# Side-chain replacements in a nanobody against a DUF86 domain-containing protein

Target, a DUF86 domain-containing protein: MSFADLDYVRHILDETRYLQTASAGLEQTKFIRDETLRRAFVRSIGIIGEAARHVSEQFQNKYPAIEWRSMAGMRNRLIHNYLGVDYDIVWDVVTNKVPALRNELERVLQQESRTQRDG

Starting nanobody (VHH): EVQLVESGGGLVQTGDSLRLSCAASGSATSGDTMAWFRQAPGKQRELVARVYSDGTAEYADFAKVRFTISRDTAKQTVYLQMSSLRPEDTAVYYCAVYRFADRYWGQGTQVTVSS

A model of the two together, with the target as the first chain:
């Protein structure tokens, strides 16, 4: 149970690290014009959402400061627009939400490592 | 569910200043980006300014000198201070909140700048 949850958390962390690295020093106008990078960011956000959907309710309740339900299903919400993906929203997720999420999840992993050693 | 209520619009003269306010309620949090957009008659809605959760602001080129965005995170409120208004600033001004994969809009407040 908690091992599976930690695997999903590590998957989310991997994607947040990629997104922060790939967006470092990037301006929104250049992001909007880079079709390959735009699609890569949507894929990473989708992986974050899918992994968050699989984290158990018990684990989510243990870390309520993380908005697990808001993250779940992000890919589908971004893609269901008939005019295509709204990359202004993608930009906000990557630049505003991802750094805070990464910091929170690093603390989660640190706390869970201590708990498993002690228990 | 996010609700946004704009205020502060009106009819003013060229050169005047206005301050717009937008209060967010519902599921919006201090971690959500807030923004102002505007839509002039016959034109597409365009970004004026946005402010991120860390207080960092971004401006459209036309707004960089004359407009200032700010927020009061305790009140979930965003402001747009507009100075040296011109007739081309006439538009409906919309508040927006970014909530993960969603962007929510207010109903807008009219700003009209006469010559």
């Amino acid at each position: 149970m908690s091992f599976a949850d930690l695997d999903y958390v590590r998957h989310i962390l991997d994607e947040t690290r990629y997104l922060q690295t790939a967006s470092a020093g990037l301006e929104q106008t250049k992001f909007i014009r880079d079709e390959t990078l735009r699609r890569a960011f949507v894929r990473s956000i989708g992986i974050i959402g899918e992994a968050a959907r699989h984290v158990s309710e018990q684990f989510q309740n243990k870390y309520p400061a993380i908005e697990w339900r808001s993250m779940a299903g992000m890919r589908n919400r971004l893609i269901h627009n008939y005019l295509g993906v709204d990359y202004d929203i993608v930009w906000d997720v990557v630049t505003n939400k991802v750094p805070a999420l990464r910091n929170e999840l690093e603390r989660v992993l640190q706390q869970e490592s201590r708990t498993q050693r002690d228990g | 569910e996010v609700q946004l209520v704009e205020s502060g619009g009106g009819l003013v003269q060229t050169g005047d200043s206005l301050r717009l306010s937008c209060a967010a309620s519902g599921s919006a949090t201090s971690g959500d980006t807030m923004a102002w957009f505007r839509q002039a008659p016959g034109k597409q809605r365009e970004l004026v300014a946005r402010v991120y959760s860390d207080g960092t602001a971004e401006y459209a080129d036309f707004a960089k000198v004359r407009f200032t965005i700010s927020r009061d995170t305790a009140k979930q409120t965003v402001y747009l201070q507009m100075s040296s208004l011109r007739p081309e600033d006439t538009a409906v001004y919309y508040c927006a909140v970014y909530r993960f994969a969603d962007r929510y809009w207010g109903q807008g407040t009219q700003v009209t700048v006469s010559s």

The site was mostly helical. It combined the target's hydrophobic M71, M74, L78 and I89 with charged and polar residues, including E67, R77, D88, D92, N96 and K97. Residues are numbered sequentially along each chain, not by an antibody scheme.

Every structure and outcome here was a prediction, with no binding measurement behind it. Each variant was compared with the reference, meaning the best design up to that point.

## Variant 1: D to L at position 102

The binder's D102, in CDR3, formed a salt bridge with the target's R77. Replacing it with leucine had a strongly negative predicted effect. The variant could not be placed reliably on the target, probably because leucine offered no charge to pair with R77.

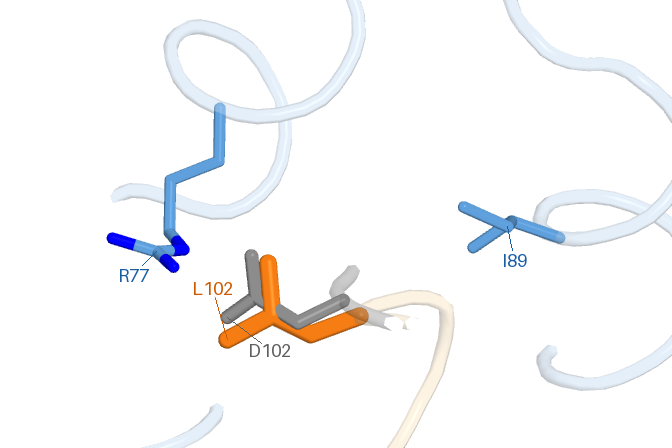
D to L at position 102, overlaid on the reference pose near target R77 and I89, with the old side chain gray, the new one orange and target residues blue. Throughout, dashed lines are the polar contacts of just the one model drawn; the discussion ignores those that don't recur across predictions.

## Variant 2: F to H at position 100

F100 of CDR3 lay against the target's E67, S70, M71, M74 and K97. With histidine, the predicted effect was sharply negative, and no dependable binding arrangement emerged. The smaller, more polar ring likely covered the methionine-rich patch poorly.

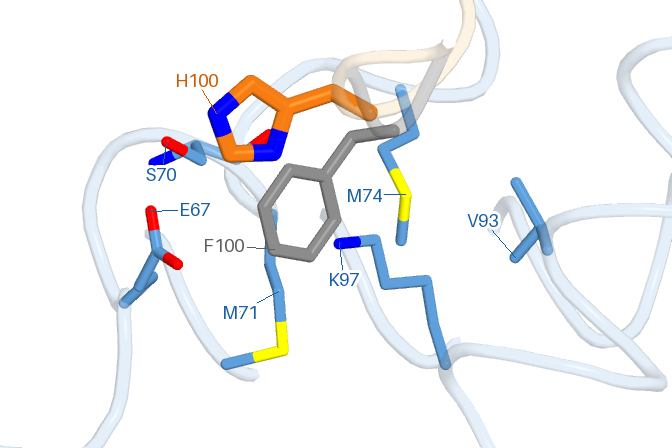
F to H at position 100, overlaid on the reference pose near target E67, S70, M71, M74, V93 and K97.

## Variant 3: Y to N at position 98

Y98, also in CDR3, hydrogen-bonded to the target's D88 and rested against D88, I89 and D92. Asparagine proved strongly negative in the prediction, leaving the binder's placement uncertain. Although it can form hydrogen bonds, it presumably lacked the reach and flat packing surface of tyrosine.

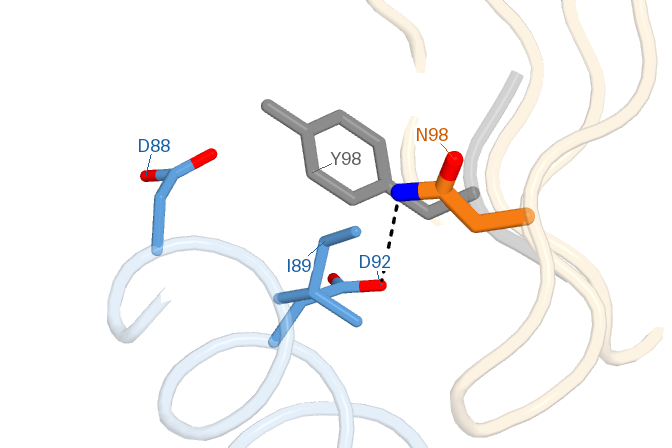
Y to N at position 98, with target D88, I89 and D92.

## Variant 4: T to S at position 33

In CDR1, T33 hydrogen-bonded to the target's D92 and N96. The predicted effect of serine was positive, and this variant became the reference.

S33 kept the same hydrogen bonds, so the contacts did not explain the gain. Shedding threonine's methyl group may have let the hydroxyl settle more comfortably in a tight, polar spot.

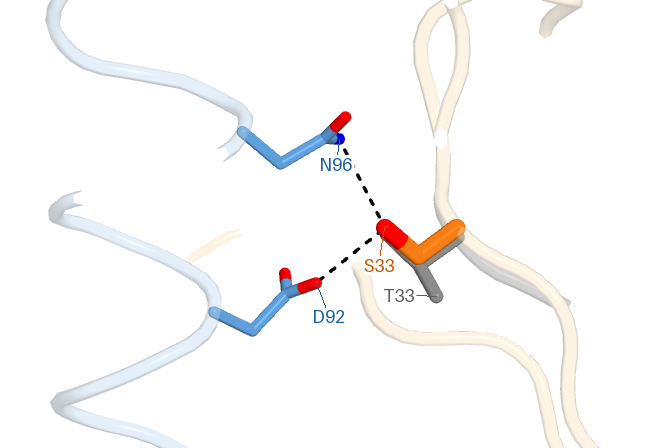
T to S at position 33, with target D92 and N96.

## Variant 5: R to L at position 50

R50 of CDR2 made a salt bridge with the target's D88 and a hydrogen bond with Q28. Leucine brought a large negative predicted effect. No convincing complex was modelled, plausibly because a hydrocarbon side chain could satisfy neither polar partner.

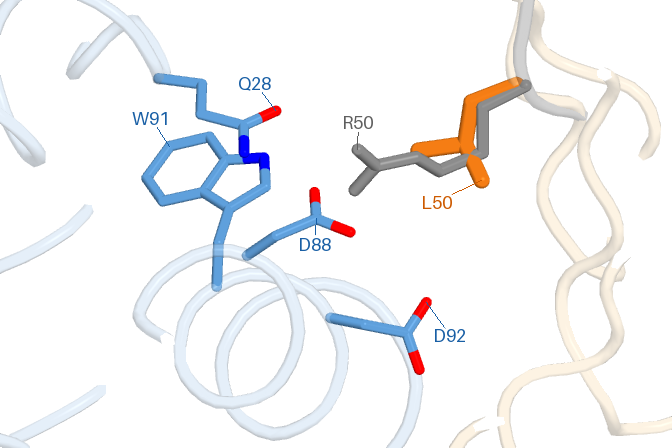
R to L at position 50, overlaid on the reference pose near target Q28, D88, W91 and D92.

## Variant 6: S to H at position 33

The binder's S33 held hydrogen bonds to the target's D92 and N96. For histidine, the predicted effect was strongly negative, and the binding position became unclear. Its ring was probably too bulky for a place that had favored serine over threonine.

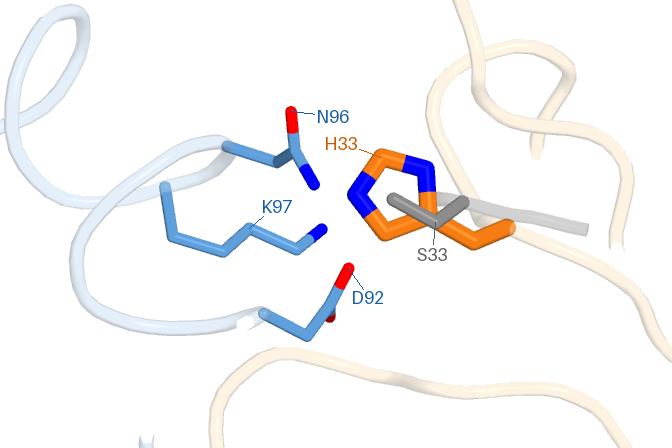
S to H at position 33, with target D92, N96 and K97.

## Variant 7: T to A at position 29

T29 in CDR1 only grazed the target's E67. Changing it to alanine had a strongly negative predicted effect.

A29 made no lasting contact with the target, while the binder's D102 gained packing against the target's R77. These small shifts did not account for so large a decline. Threonine may have helped shape CDR1, a role that interface contacts would not reveal.

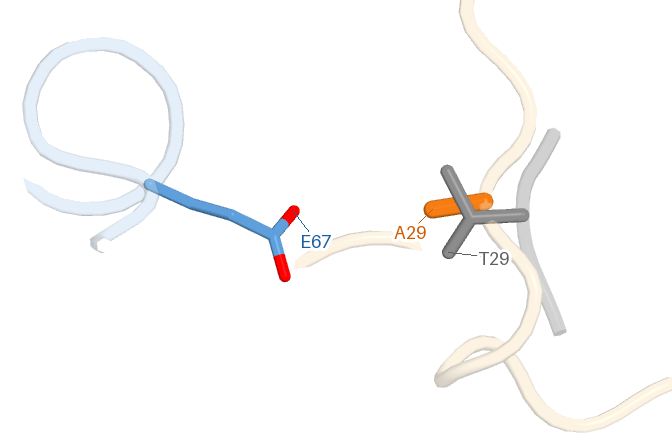
T to A at position 29, with target E67.

## Variant 8: G to A at position 31

The backbone of G31, in CDR1, hydrogen-bonded to the target's N96 and K97. Alanine's predicted effect was heavily negative, with no trustworthy placement of the binder. Glycine allows close approaches and unusual backbone angles, and even a methyl group might have obstructed either.

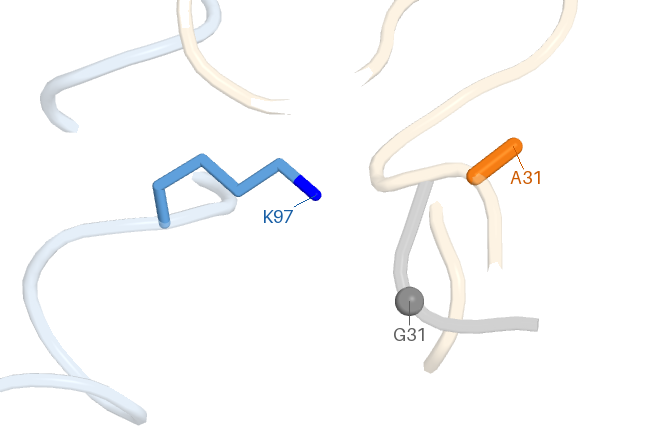
G to A at position 31, overlaid on the reference pose near target K97.

## Variant 9: R to Q at position 50

Here glutamine replaced the binder arginine that linked the target's Q28 and D88. The predicted effect was strongly negative, and the complex was poorly defined. Glutamine is polar but shorter and uncharged, suggesting that hydrogen bonding could not stand in for the salt bridge.

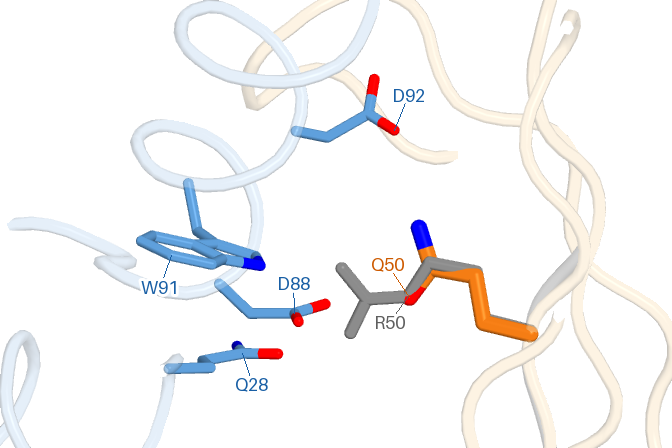
R to Q at position 50, overlaid on the reference pose near target Q28, D88, W91 and D92.

## Variant 10: Y to P at position 98

Proline took the place of binder Y98, which lay along the target's D88, I89 and D92 and hydrogen-bonded to D88. A large negative effect was predicted, and no reliable arrangement was found. The loss of the aromatic ring and hydroxyl was a likely cause, perhaps compounded by proline's constraint on the backbone.

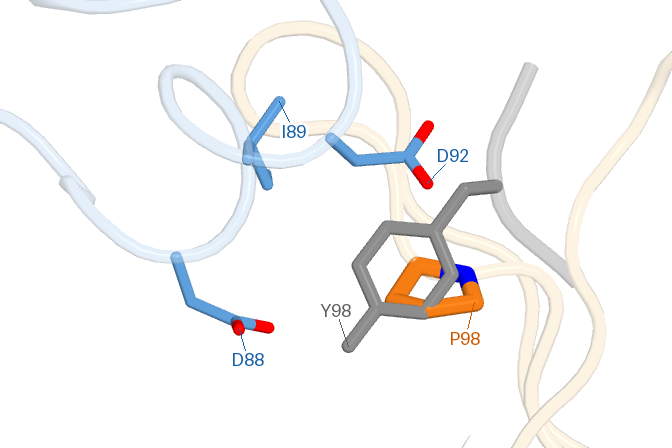
Y to P at position 98, overlaid on the reference pose near target D88, I89 and D92.

## Variant 11: R to Y at position 50

Binder R50, the partner of the target's Q28 and D88, was changed to tyrosine. The predicted effect came out strongly negative, leaving the binder's orientation in doubt. Like leucine and glutamine, tyrosine is neutral, which pointed to positive charge as the shared missing feature.

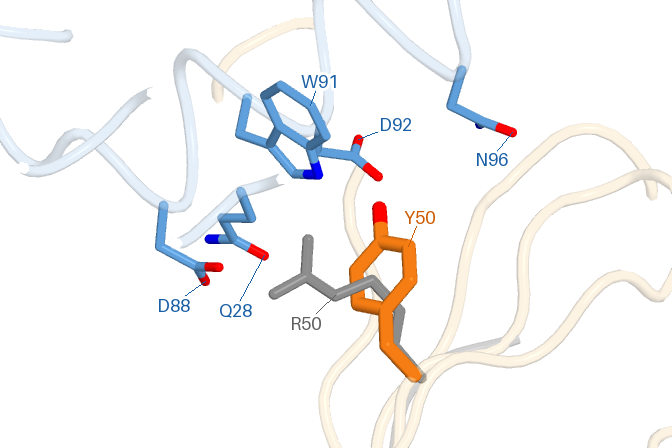
R to Y at position 50, overlaid on the reference pose near target Q28, D88, W91, D92 and N96.

## Variant 12: F to W at position 100

Tryptophan replaced binder F100, whose ring met the target's E67, S70, M71, M74 and K97. This had a positive predicted effect, and the new reference carried both S33 and W100.

W100 retained that packing, extended it to the target's V93 and L101, and hydrogen-bonded to E67. The larger ring system probably filled the hydrophobic patch more completely while offering its NH to the acidic edge. Histidine also has a ring NH, so hydrophobic bulk seemed the main requirement.

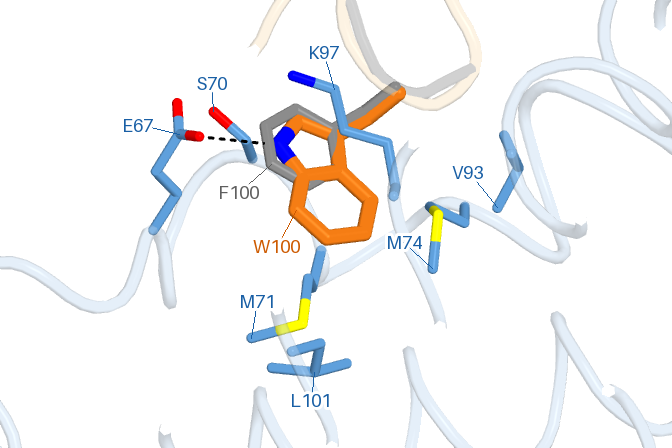
F to W at position 100, with target E67, S70, M71, M74, V93, K97 and L101.

## Variant 13: E to F at position 58

E58 in CDR2 lightly brushed the target's Q28. Phenylalanine was roughly neutral in predicted effect and was not carried forward.

F58 found no stable contact, and the binder's Y52 lost its hydrogen bond to the target's W91. Neither that bond nor the glutamate appeared to contribute much in this design.

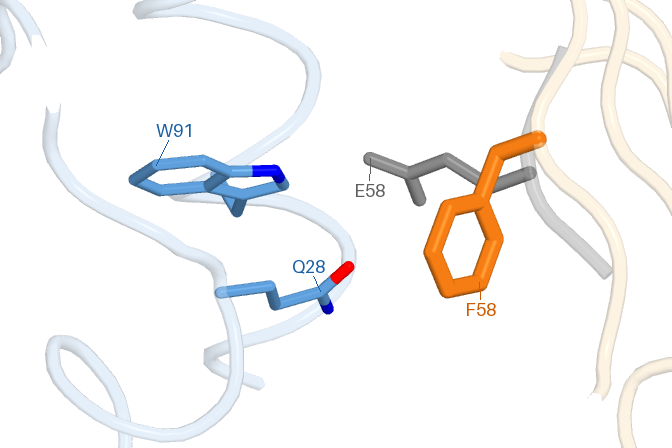
E to F at position 58, with target Q28 and W91.

## Variant 14: Y to R at position 98

Arginine was substituted for binder Y98, which hydrogen-bonded to the target's D88 and packed against D88, I89 and D92. The prediction showed a strongly negative effect and no well-defined complex. Nearby aspartates could in principle attract arginine, but the results with asparagine, proline and arginine all suggested a need for tyrosine's shape and hydroxyl.

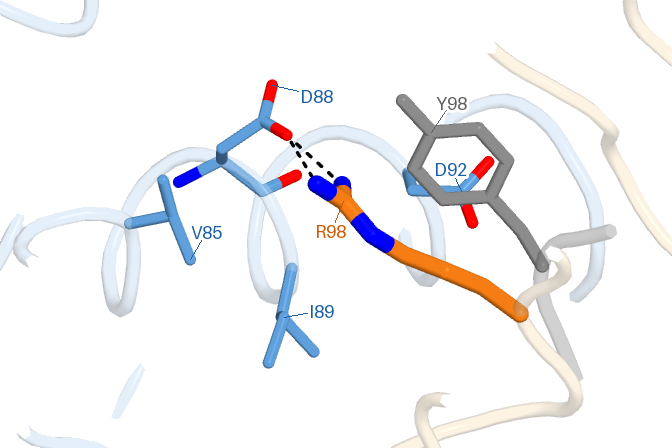
Y to R at position 98, with target V85, D88, I89 and D92.

## Variant 15: D to L at position 102

The first replacement was repeated on the reference containing S33 and W100, where binder D102 still paired with the target's R77. Its predicted effect was again strongly negative.

This time a complex could be modelled, with L102 against the target's M74 and R77. The salt bridge was gone, as were the hydrogen bond from binder Y52 to target W91 and the packing of binder A101 against R77. Hydrophobic contact apparently could not make up for the lost charge pair.

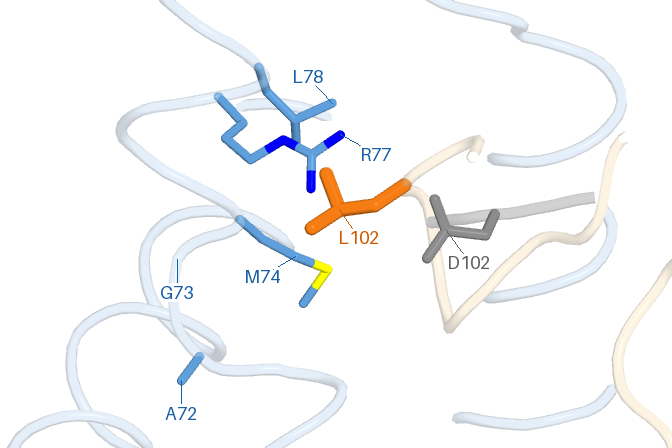
D to L at position 102, with target A72, G73, M74, R77 and L78.

## Variant 16: Y to R at position 52

Y52 of CDR2 hydrogen-bonded to the target's W91 and leaned against N96. With arginine, the predicted effect was positive, so R52 joined S33 and W100 in the reference.

R52 packed against the target's T95 and N96. The binder's E58 now hydrogen-bonded to W91, while its R99 lost a hydrogen bond to the target's S70. The long, flexible arginine may have fitted the helix better and let E58 take over at W91. It formed no salt bridge, so direct charge pairing did not explain the gain.

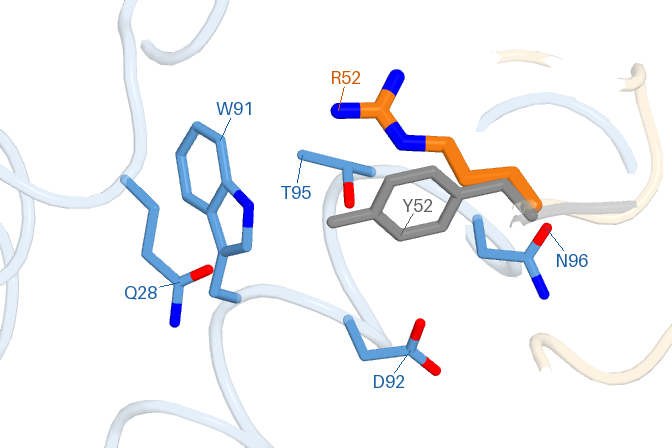
Y to R at position 52, with target Q28, W91, D92, T95 and N96.

## Variant 17: S to R at position 53

S53 in CDR2 hydrogen-bonded to the target's N96 through both backbone and side chain. Arginine had essentially no predicted effect, and the reference kept serine.

R53 preserved the backbone bond and exchanged the side-chain bond for packing against the target's N96 and A100. The gain and loss may have roughly cancelled.

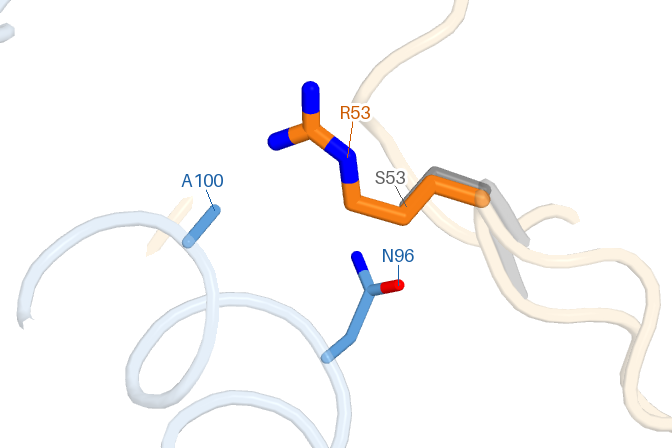
S to R at position 53, with target N96 and A100.

## The final design

Variant 16 was the best overall, combining T to S at position 33, Y to R at position 52 and F to W at position 100. Together they had a strongly positive predicted effect relative to the start, and the interface was modelled with confidence.

Final nanobody: EVQLVESGGGLVQTGDSLRLSCAASGSATSGDSMAWFRQAPGKQRELVARVRSDGTAEYADFAKVRFTISRDTAKQTVYLQMSSLRPEDTAVYYCAVYRWADRYWGQGTQVTVSS

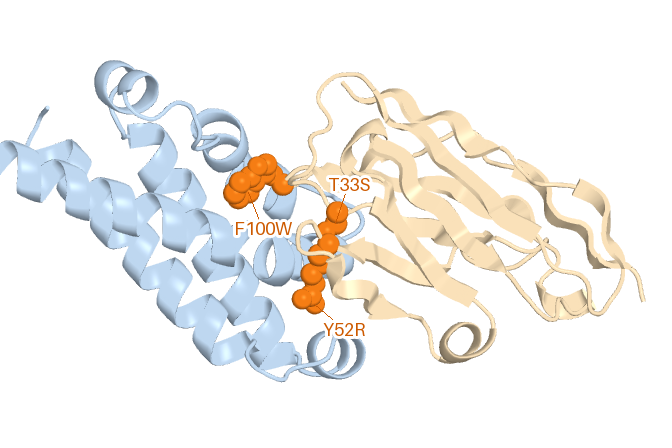
The final complex, with the target pale blue, the binder pale orange and the side chains that differ from the start as orange spheres.

## What this target wants from a binder

The predictions favored a large hydrophobic aromatic at binder position 100, ideally tryptophan, over the target's M71, M74 and V93. They favored tyrosine at 98 along the target's D88, I89 and D92. Complementary charges flanked this core, with binder R50 paired to target D88 and binder D102 to target R77. The binder's D32, R99 and R103 also formed salt bridges but were never varied.

Near the target's D92, N96 and K97, small binder residues were preferred: glycine at 31 and serine at 33. Threonine at 29 was worth keeping despite its minimal contact. Arginine suited position 52, beside the target's T95 and N96, while 53 and 58 tolerated the replacements tried without benefit.

The changes to avoid, according to the predictions, were removing the charge at 50 or 102, adding bulk at 31 or 33, giving up tyrosine at 98, and putting a smaller, more polar ring at 100.